# Nanobody mutations against a ribosomal protein eL8/eL30/eS12/Gadd45 domain-containing protein

Target: MNLQNLGLLKKAGKIIVGRKAIKYKKKKIKLIILARDLSYRSRRDIQLFAEKNGIDIIIGPTMSEIGEALGSRPVGIIGVCGPYHSLILRK

Starting nanobody, numbered sequentially rather than by an antibody scheme: EVQLVESGGGLVQAGGSLRLFCAASGFTFELIRMAWLRQAPGKRREWVALIYSLGDTNYADSVKDRFTISRDNAKNTVSLQMNSLKPEDTAIYFCARYFFQRFDLWGQGTQVTVSS

All structures and binding effects described here are computed predictions, and none is a measurement.

1. If Phe100Leu is made in the nanobody's CDR3, does binding suffer? No, it is predicted to improve, and this variant becomes the current lead. Phe100 rests against the target's Tyr84, His85, Ile88 and Leu89. Leucine keeps only His85, along with the backbone hydrogen bond to target Asp56. The smaller side chain may fit more comfortably, though the lost contacts do not explain a gain.

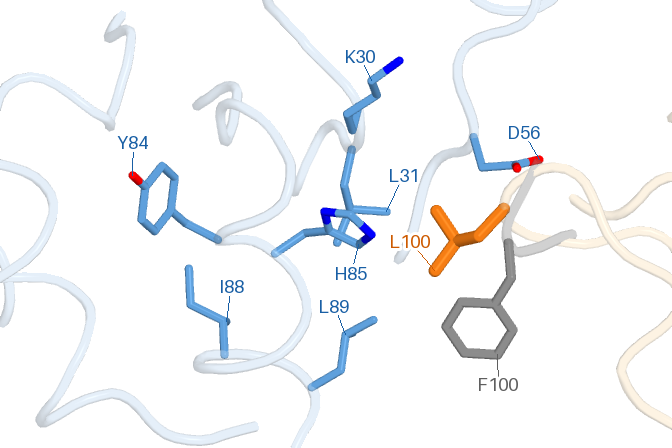
Phe100Leu near target Asp56, Tyr84, His85, Ile88 and Leu89, with the old side chain gray, the new one orange and target residues blue. Here and below, any dashes link polar atoms that lie close in one sampled model; the description keeps to bonds found in a majority of the models.

2. With Thr28Glu in CDR1, would the binder hold on more firmly? No, it is predicted to hold about as firmly as before, so the lead stays. Both side chains lie against target Ile59, and the new charge forms no salt bridge.

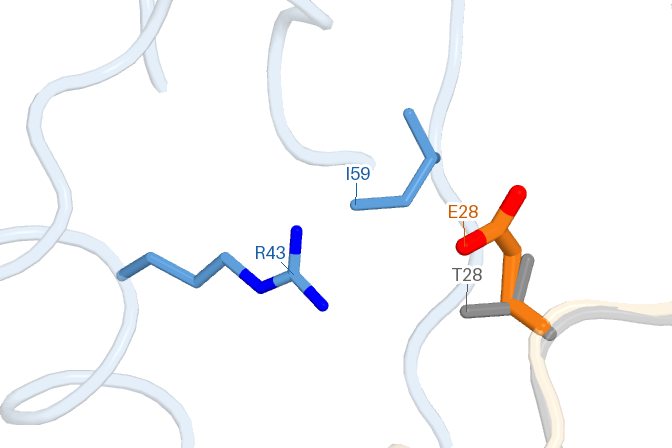
Thr28Glu with target Arg43 and Ile59.

3. Does Glu30Asp + Arg33Lys + Tyr52Gly do anything to binding? Yes, it weakens predicted binding and is set aside. Asp30 preserves the salt bridge to target Arg43, but Lys33 loses arginine's bridge to target Asp56. In CDR2, Gly52 gives up tyrosine's packing on target Glu51, and Leu54 loses its backbone hydrogen bond there. These losses plausibly matter, but no single mutation can be blamed.

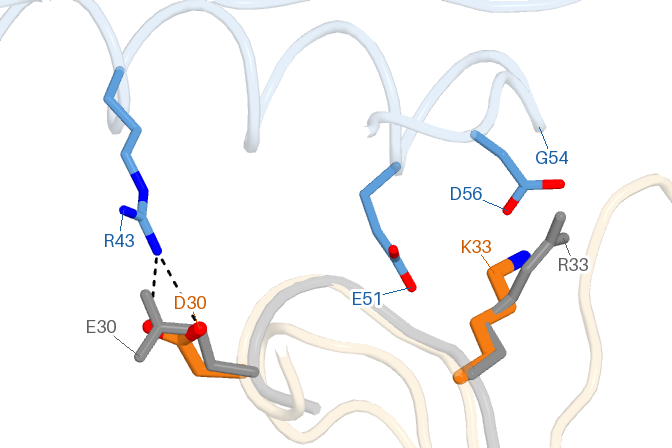
Glu30Asp and Arg33Lys with target Arg43, Glu51 and Asp56.

4. Does Gln101Gly in CDR3 bring stronger binding than the current lead's? No, predicted binding is about the same, and Gln101 stays. It only grazes the target's Lys30 and Asp56, so removing its side chain probably sacrifices little.

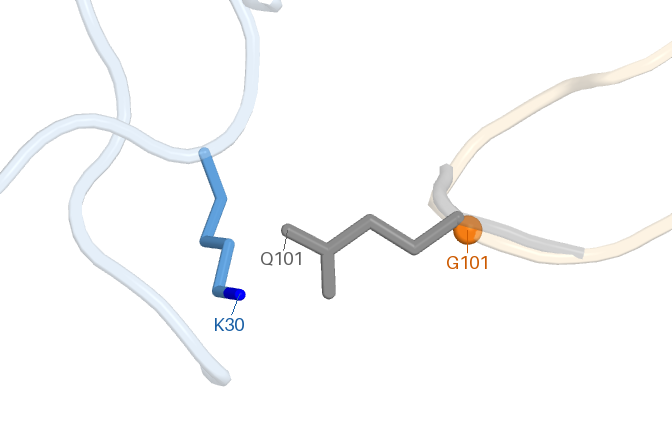
Gln101Gly beside target Lys30.

5. Is Leu54Asn + Gly55Lys + Leu100Arg a gain or a loss? Seemingly a large predicted loss, and it is dropped. The variant cannot be placed reliably on the target, so its contacts are unknown. In the lead, Leu54 nestles against target Gln47, Leu48 and Glu51, Gly55 skims Glu51, and Leu100 meets His85. Making both leucine sites polar may remove useful nonpolar packing.

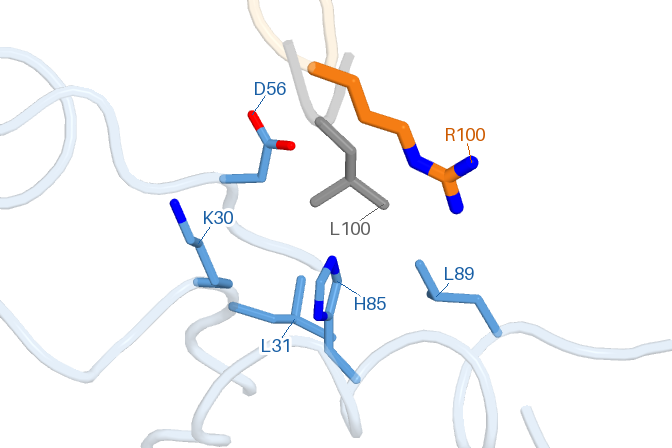
Leu100Arg with target Lys30, Leu31, Asp56, His85 and Leu89.

6. What is Leu31Thr + Ser53Thr + Leu100Ile likely to do to binding? Diminish it greatly, the prediction says, so the lead stands. The binder's Thr31 gains a hydrogen bond to the backbone of target Ile57 but loses leucine's contact with Gln47. Thr53 also lets go of Gln47 while still bonding to Glu51, and Ile100 keeps leucine's contacts. All three new side chains branch next to the backbone, which may fit poorly, though their effects cannot be separated.

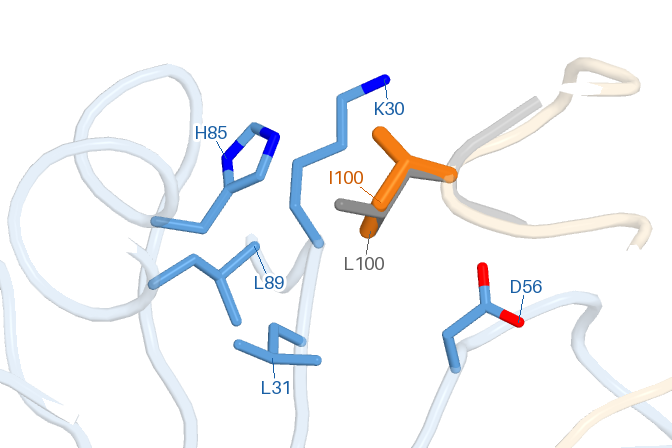
Leu100Ile with target Lys30, Leu31, Asp56, His85 and Leu89.

7. If Arg33His + Leu54Asn + Phe99Lys is introduced, does binding suffer? Yes, severely in the prediction, and it is discarded. No dependable bound arrangement emerges. Histidine, shorter and mostly uncharged, is unlikely to replace Arg33's salt bridge to target Asp56. The other mutations put polar groups where Leu54 meets target Leu48 and Phe99 meets target Leu31 and Ile58. Any of these could contribute.

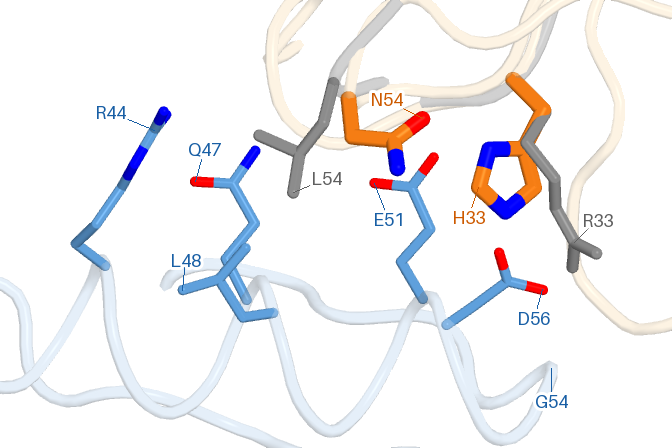
Leu54Asn and Arg33His, laid onto the earlier design's pose, with target Gln47, Leu48, Glu51 and Asp56.

8. With Gln101Arg, would the binder grip more firmly? No, the predicted grip is about the same, and the lead is unchanged. Arginine brings a positive charge close to target Lys30, which glutamine merely brushes. Since glycine is also tolerated, this position seems peripheral.

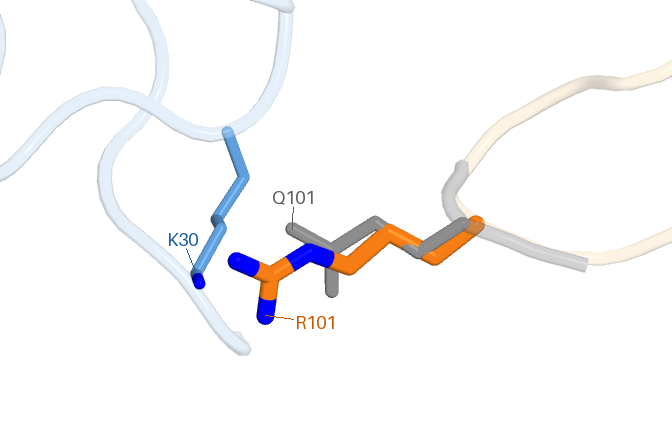
Gln101Arg beside target Lys30.

9. Does Leu54Tyr affect binding at all? Yes, it is predicted to weaken it, so leucine stays. Tyrosine still touches the target's Gln47 and Leu48 and adds a hydrogen bond to the backbone of Arg44. It keeps the backbone bond to Glu51 but no longer packs against that residue. This helix face may suit a compact aliphatic group better than a long aromatic one.

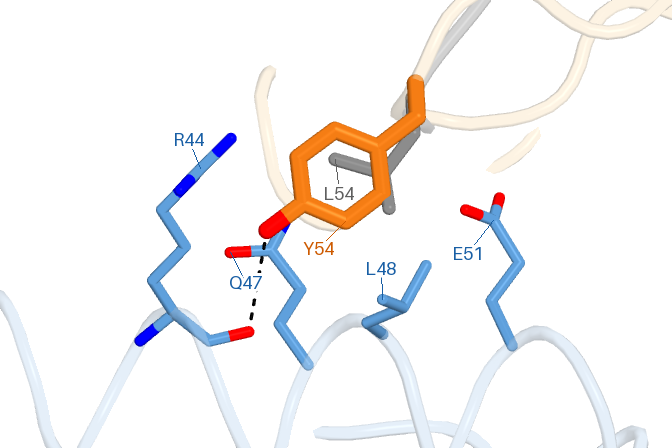
Leu54Tyr with target Arg44, Gln47, Leu48 and Glu51.

10. Does Tyr98Gly in CDR3 give stronger binding than the current lead's? No, predicted binding weakens, and Tyr98 is retained. Either residue scarcely reaches target Asp56, so contacts do not account for the result. Tyrosine may support the loop's shape, which flexible glycine could loosen.

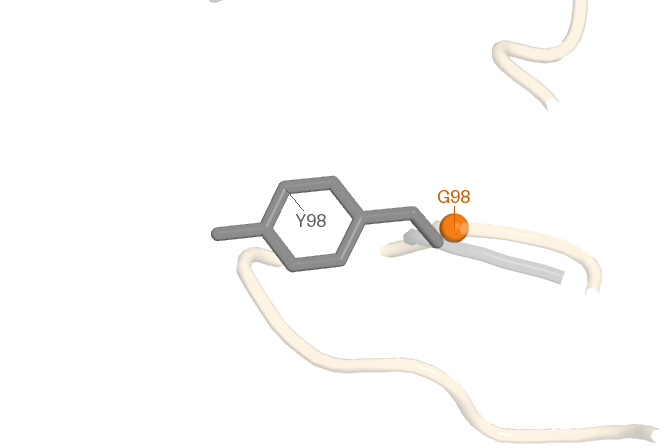
Tyr98Gly, with no target residue close enough to be drawn.

11. Is Thr28Glu + Arg33Lys + Tyr52Lys a gain or a loss? Seemingly a predicted gain, and all three mutations enter the current lead. Glu28 still lies on target Ile59, and Lys33 keeps the salt bridge to Asp56, unlike in variant 3. Lys52 takes over tyrosine's packing on Glu51, while Ser53 loses its hydrogen bond to Gln47. A positive charge near acidic Glu51 may help, although no salt bridge appears there. Thr28Glu alone is neutral, but neither lysine is tested by itself.

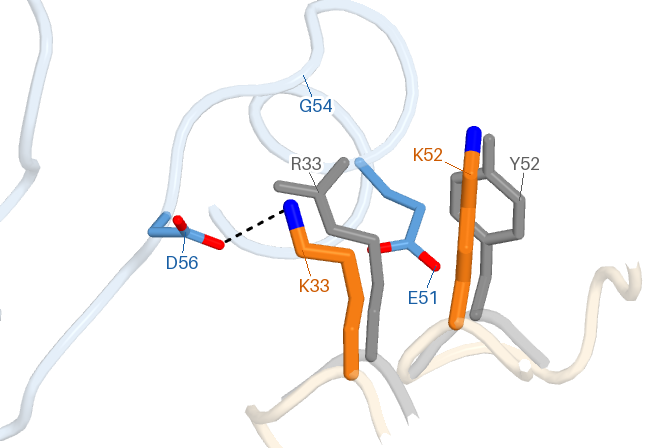
Arg33Lys and Tyr52Lys with target Glu51 and Asp56.

12. What is Glu30Asp alone likely to do? Next to nothing to predicted binding, so Glu30 remains. The shorter acid keeps both the salt bridge to target Arg43 and the backbone hydrogen bond to Gln47, suggesting that either length serves. The binder's Ser53 regains its bond to Gln47 without evident benefit.

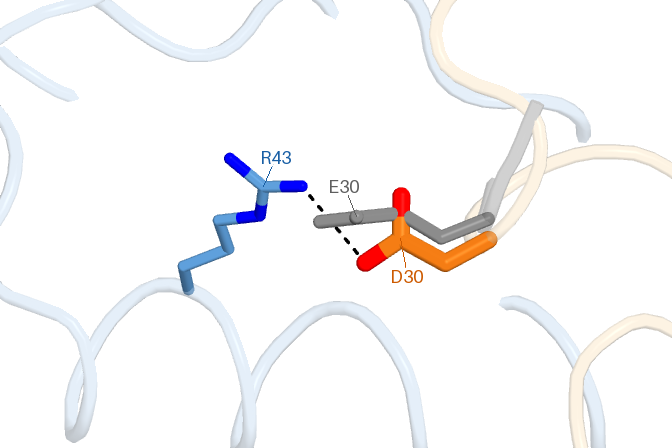
Glu30Asp beside target Arg43.

13. If Ile32Leu + Lys52Tyr + Leu54Ile is made, does binding suffer? Yes, the predicted loss is large, and the lead stays. Position 32 hardly touches target Ile57 either way. Tyr52 still meets Glu51 but lacks lysine's charge, and Ile54 keeps Leu48 and Glu51 while losing Gln47. The lost charge and altered shape are both plausible causes, and Ser53's restored bond to Gln47 does not rescue the variant.

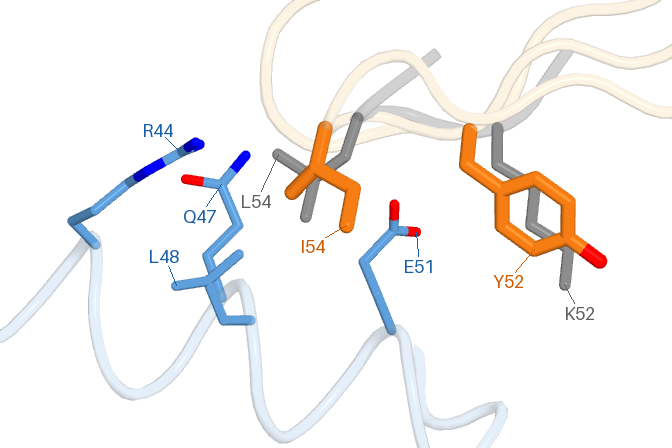
Leu54Ile and Lys52Tyr with target Arg44, Gln47, Leu48 and Glu51.

14. With Leu100Pro, would the binder hold the target more firmly? No, far less firmly by prediction, so leucine is kept. The model finds no convincing placement for this variant. Leu100 contacts target Leu31 and His85, and its backbone bonds to Asp56. Proline lacks a backbone NH and restricts the loop's shape, so it may disrupt that arrangement.

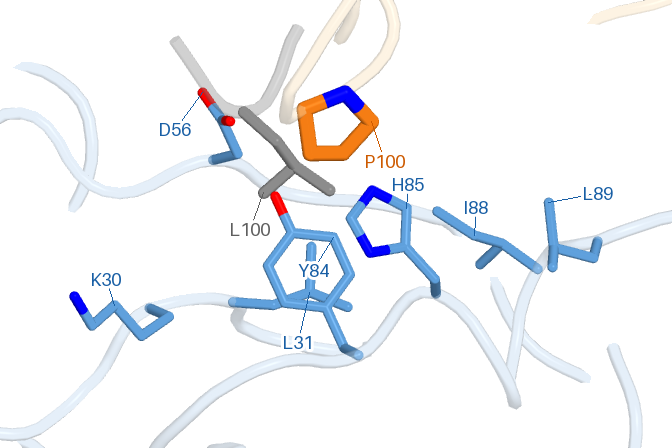
Leu100Pro with target Leu31, Asp56, His85 and neighboring residues.

15. Does Ile32Ser in CDR1 do anything to binding? Yes, it strengthens predicted binding and joins the current lead. Isoleucine only grazes target Ile57, and serine makes no consistent target contact. Ser53's bond to Gln47 returns, but it also returns in variants 12 and 13 without a gain. The benefit may therefore be indirect, perhaps through how the loop settles.

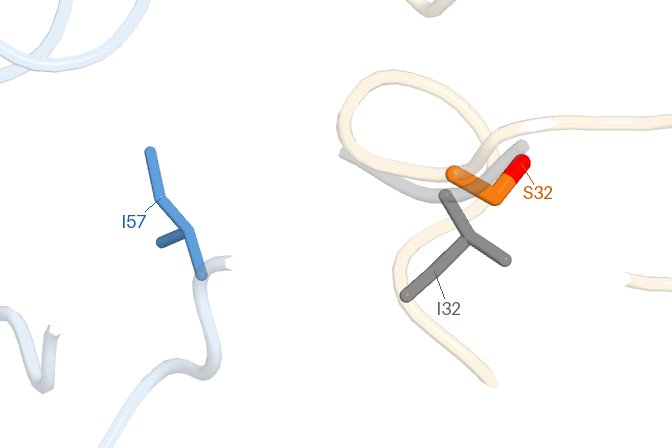
Ile32Ser near target Ile57.

16. Does Phe99Ile bring stronger binding than the current lead's? No, binding is predicted to weaken, and Phe99 stays. Its ring spans the target's Leu31, Asp56 and Ile58, whereas isoleucine reaches only Asp56. Losing the two hydrophobic partners probably outweighs the contact that neighboring Leu100 gains with Asp56.

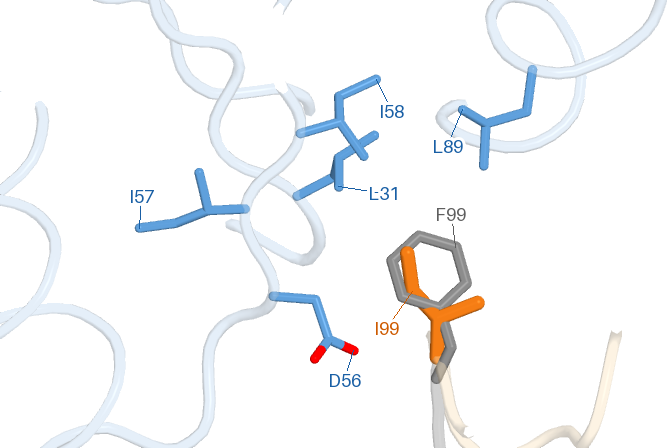
Phe99Ile with target Leu31, Asp56, Ile57, Ile58 and Leu89.

17. Is Ser53Ile a gain or a loss? Seemingly a predicted loss, so serine remains. Ser53 hydrogen-bonds to target Gln47 and Glu51. Isoleucine has no hydroxyl and simply packs against them, keeping only the backbone bond to Glu51. The binder's Glu30 also loses its backbone bond to Gln47. This polar spot seems to favor a small hydrogen-bonding side chain.

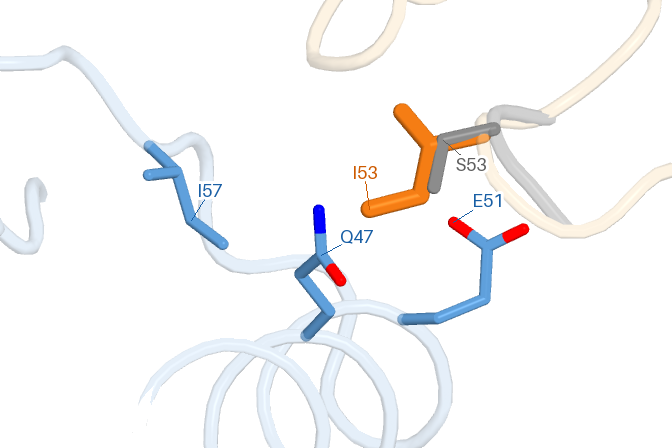
Ser53Ile with target Gln47, Glu51 and Ile57.

The best design overall is variant 15, carrying Thr28Glu + Ile32Ser + Arg33Lys + Tyr52Lys + Phe100Leu. It is predicted to bind far better than the starting nanobody, with moderate confidence in the modelled interface.

Final sequence: EVQLVESGGGLVQAGGSLRLFCAASGFEFELSKMAWLRQAPGKRREWVALIKSLGDTNYADSVKDRFTISRDNAKNTVSLQMNSLKPEDTAIYFCARYFLQRFDLWGQGTQVTVSS

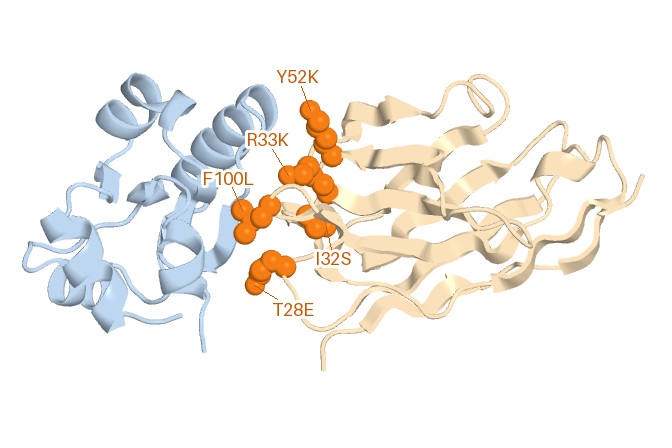
The final complex, with the target pale blue, the binder pale orange and the side chains that differ from the start as orange spheres.

Against this target, the predictions favor a binder that covers the Arg43 to Glu51 helix, the Asp56 loop and the adjoining strands. Along the helix, they favor an acid at binder position 30 facing Arg43, serine at 53 bonding to Gln47 and Glu51, and leucine at 54 against Leu48. The best design also has a positive charge at 33 pairing with Asp56, lysine at 52 beside Glu51, and leucine at 31 on Gln47 and Ile59, though these are only varied in combination.

In CDR3, the predictions favor phenylalanine at 99 over target Leu31 and Ile58, and leucine at 100 beside His85 with its backbone bonded to Asp56. At the margins, they prefer serine to isoleucine at 32, while 28 and 101 tolerate the changes tried. They argue against proline at 100, glycine at 98, isoleucine at 53 or 99, tyrosine at 54, and combinations that make the hydrophobic positions 54, 99 and 100 polar.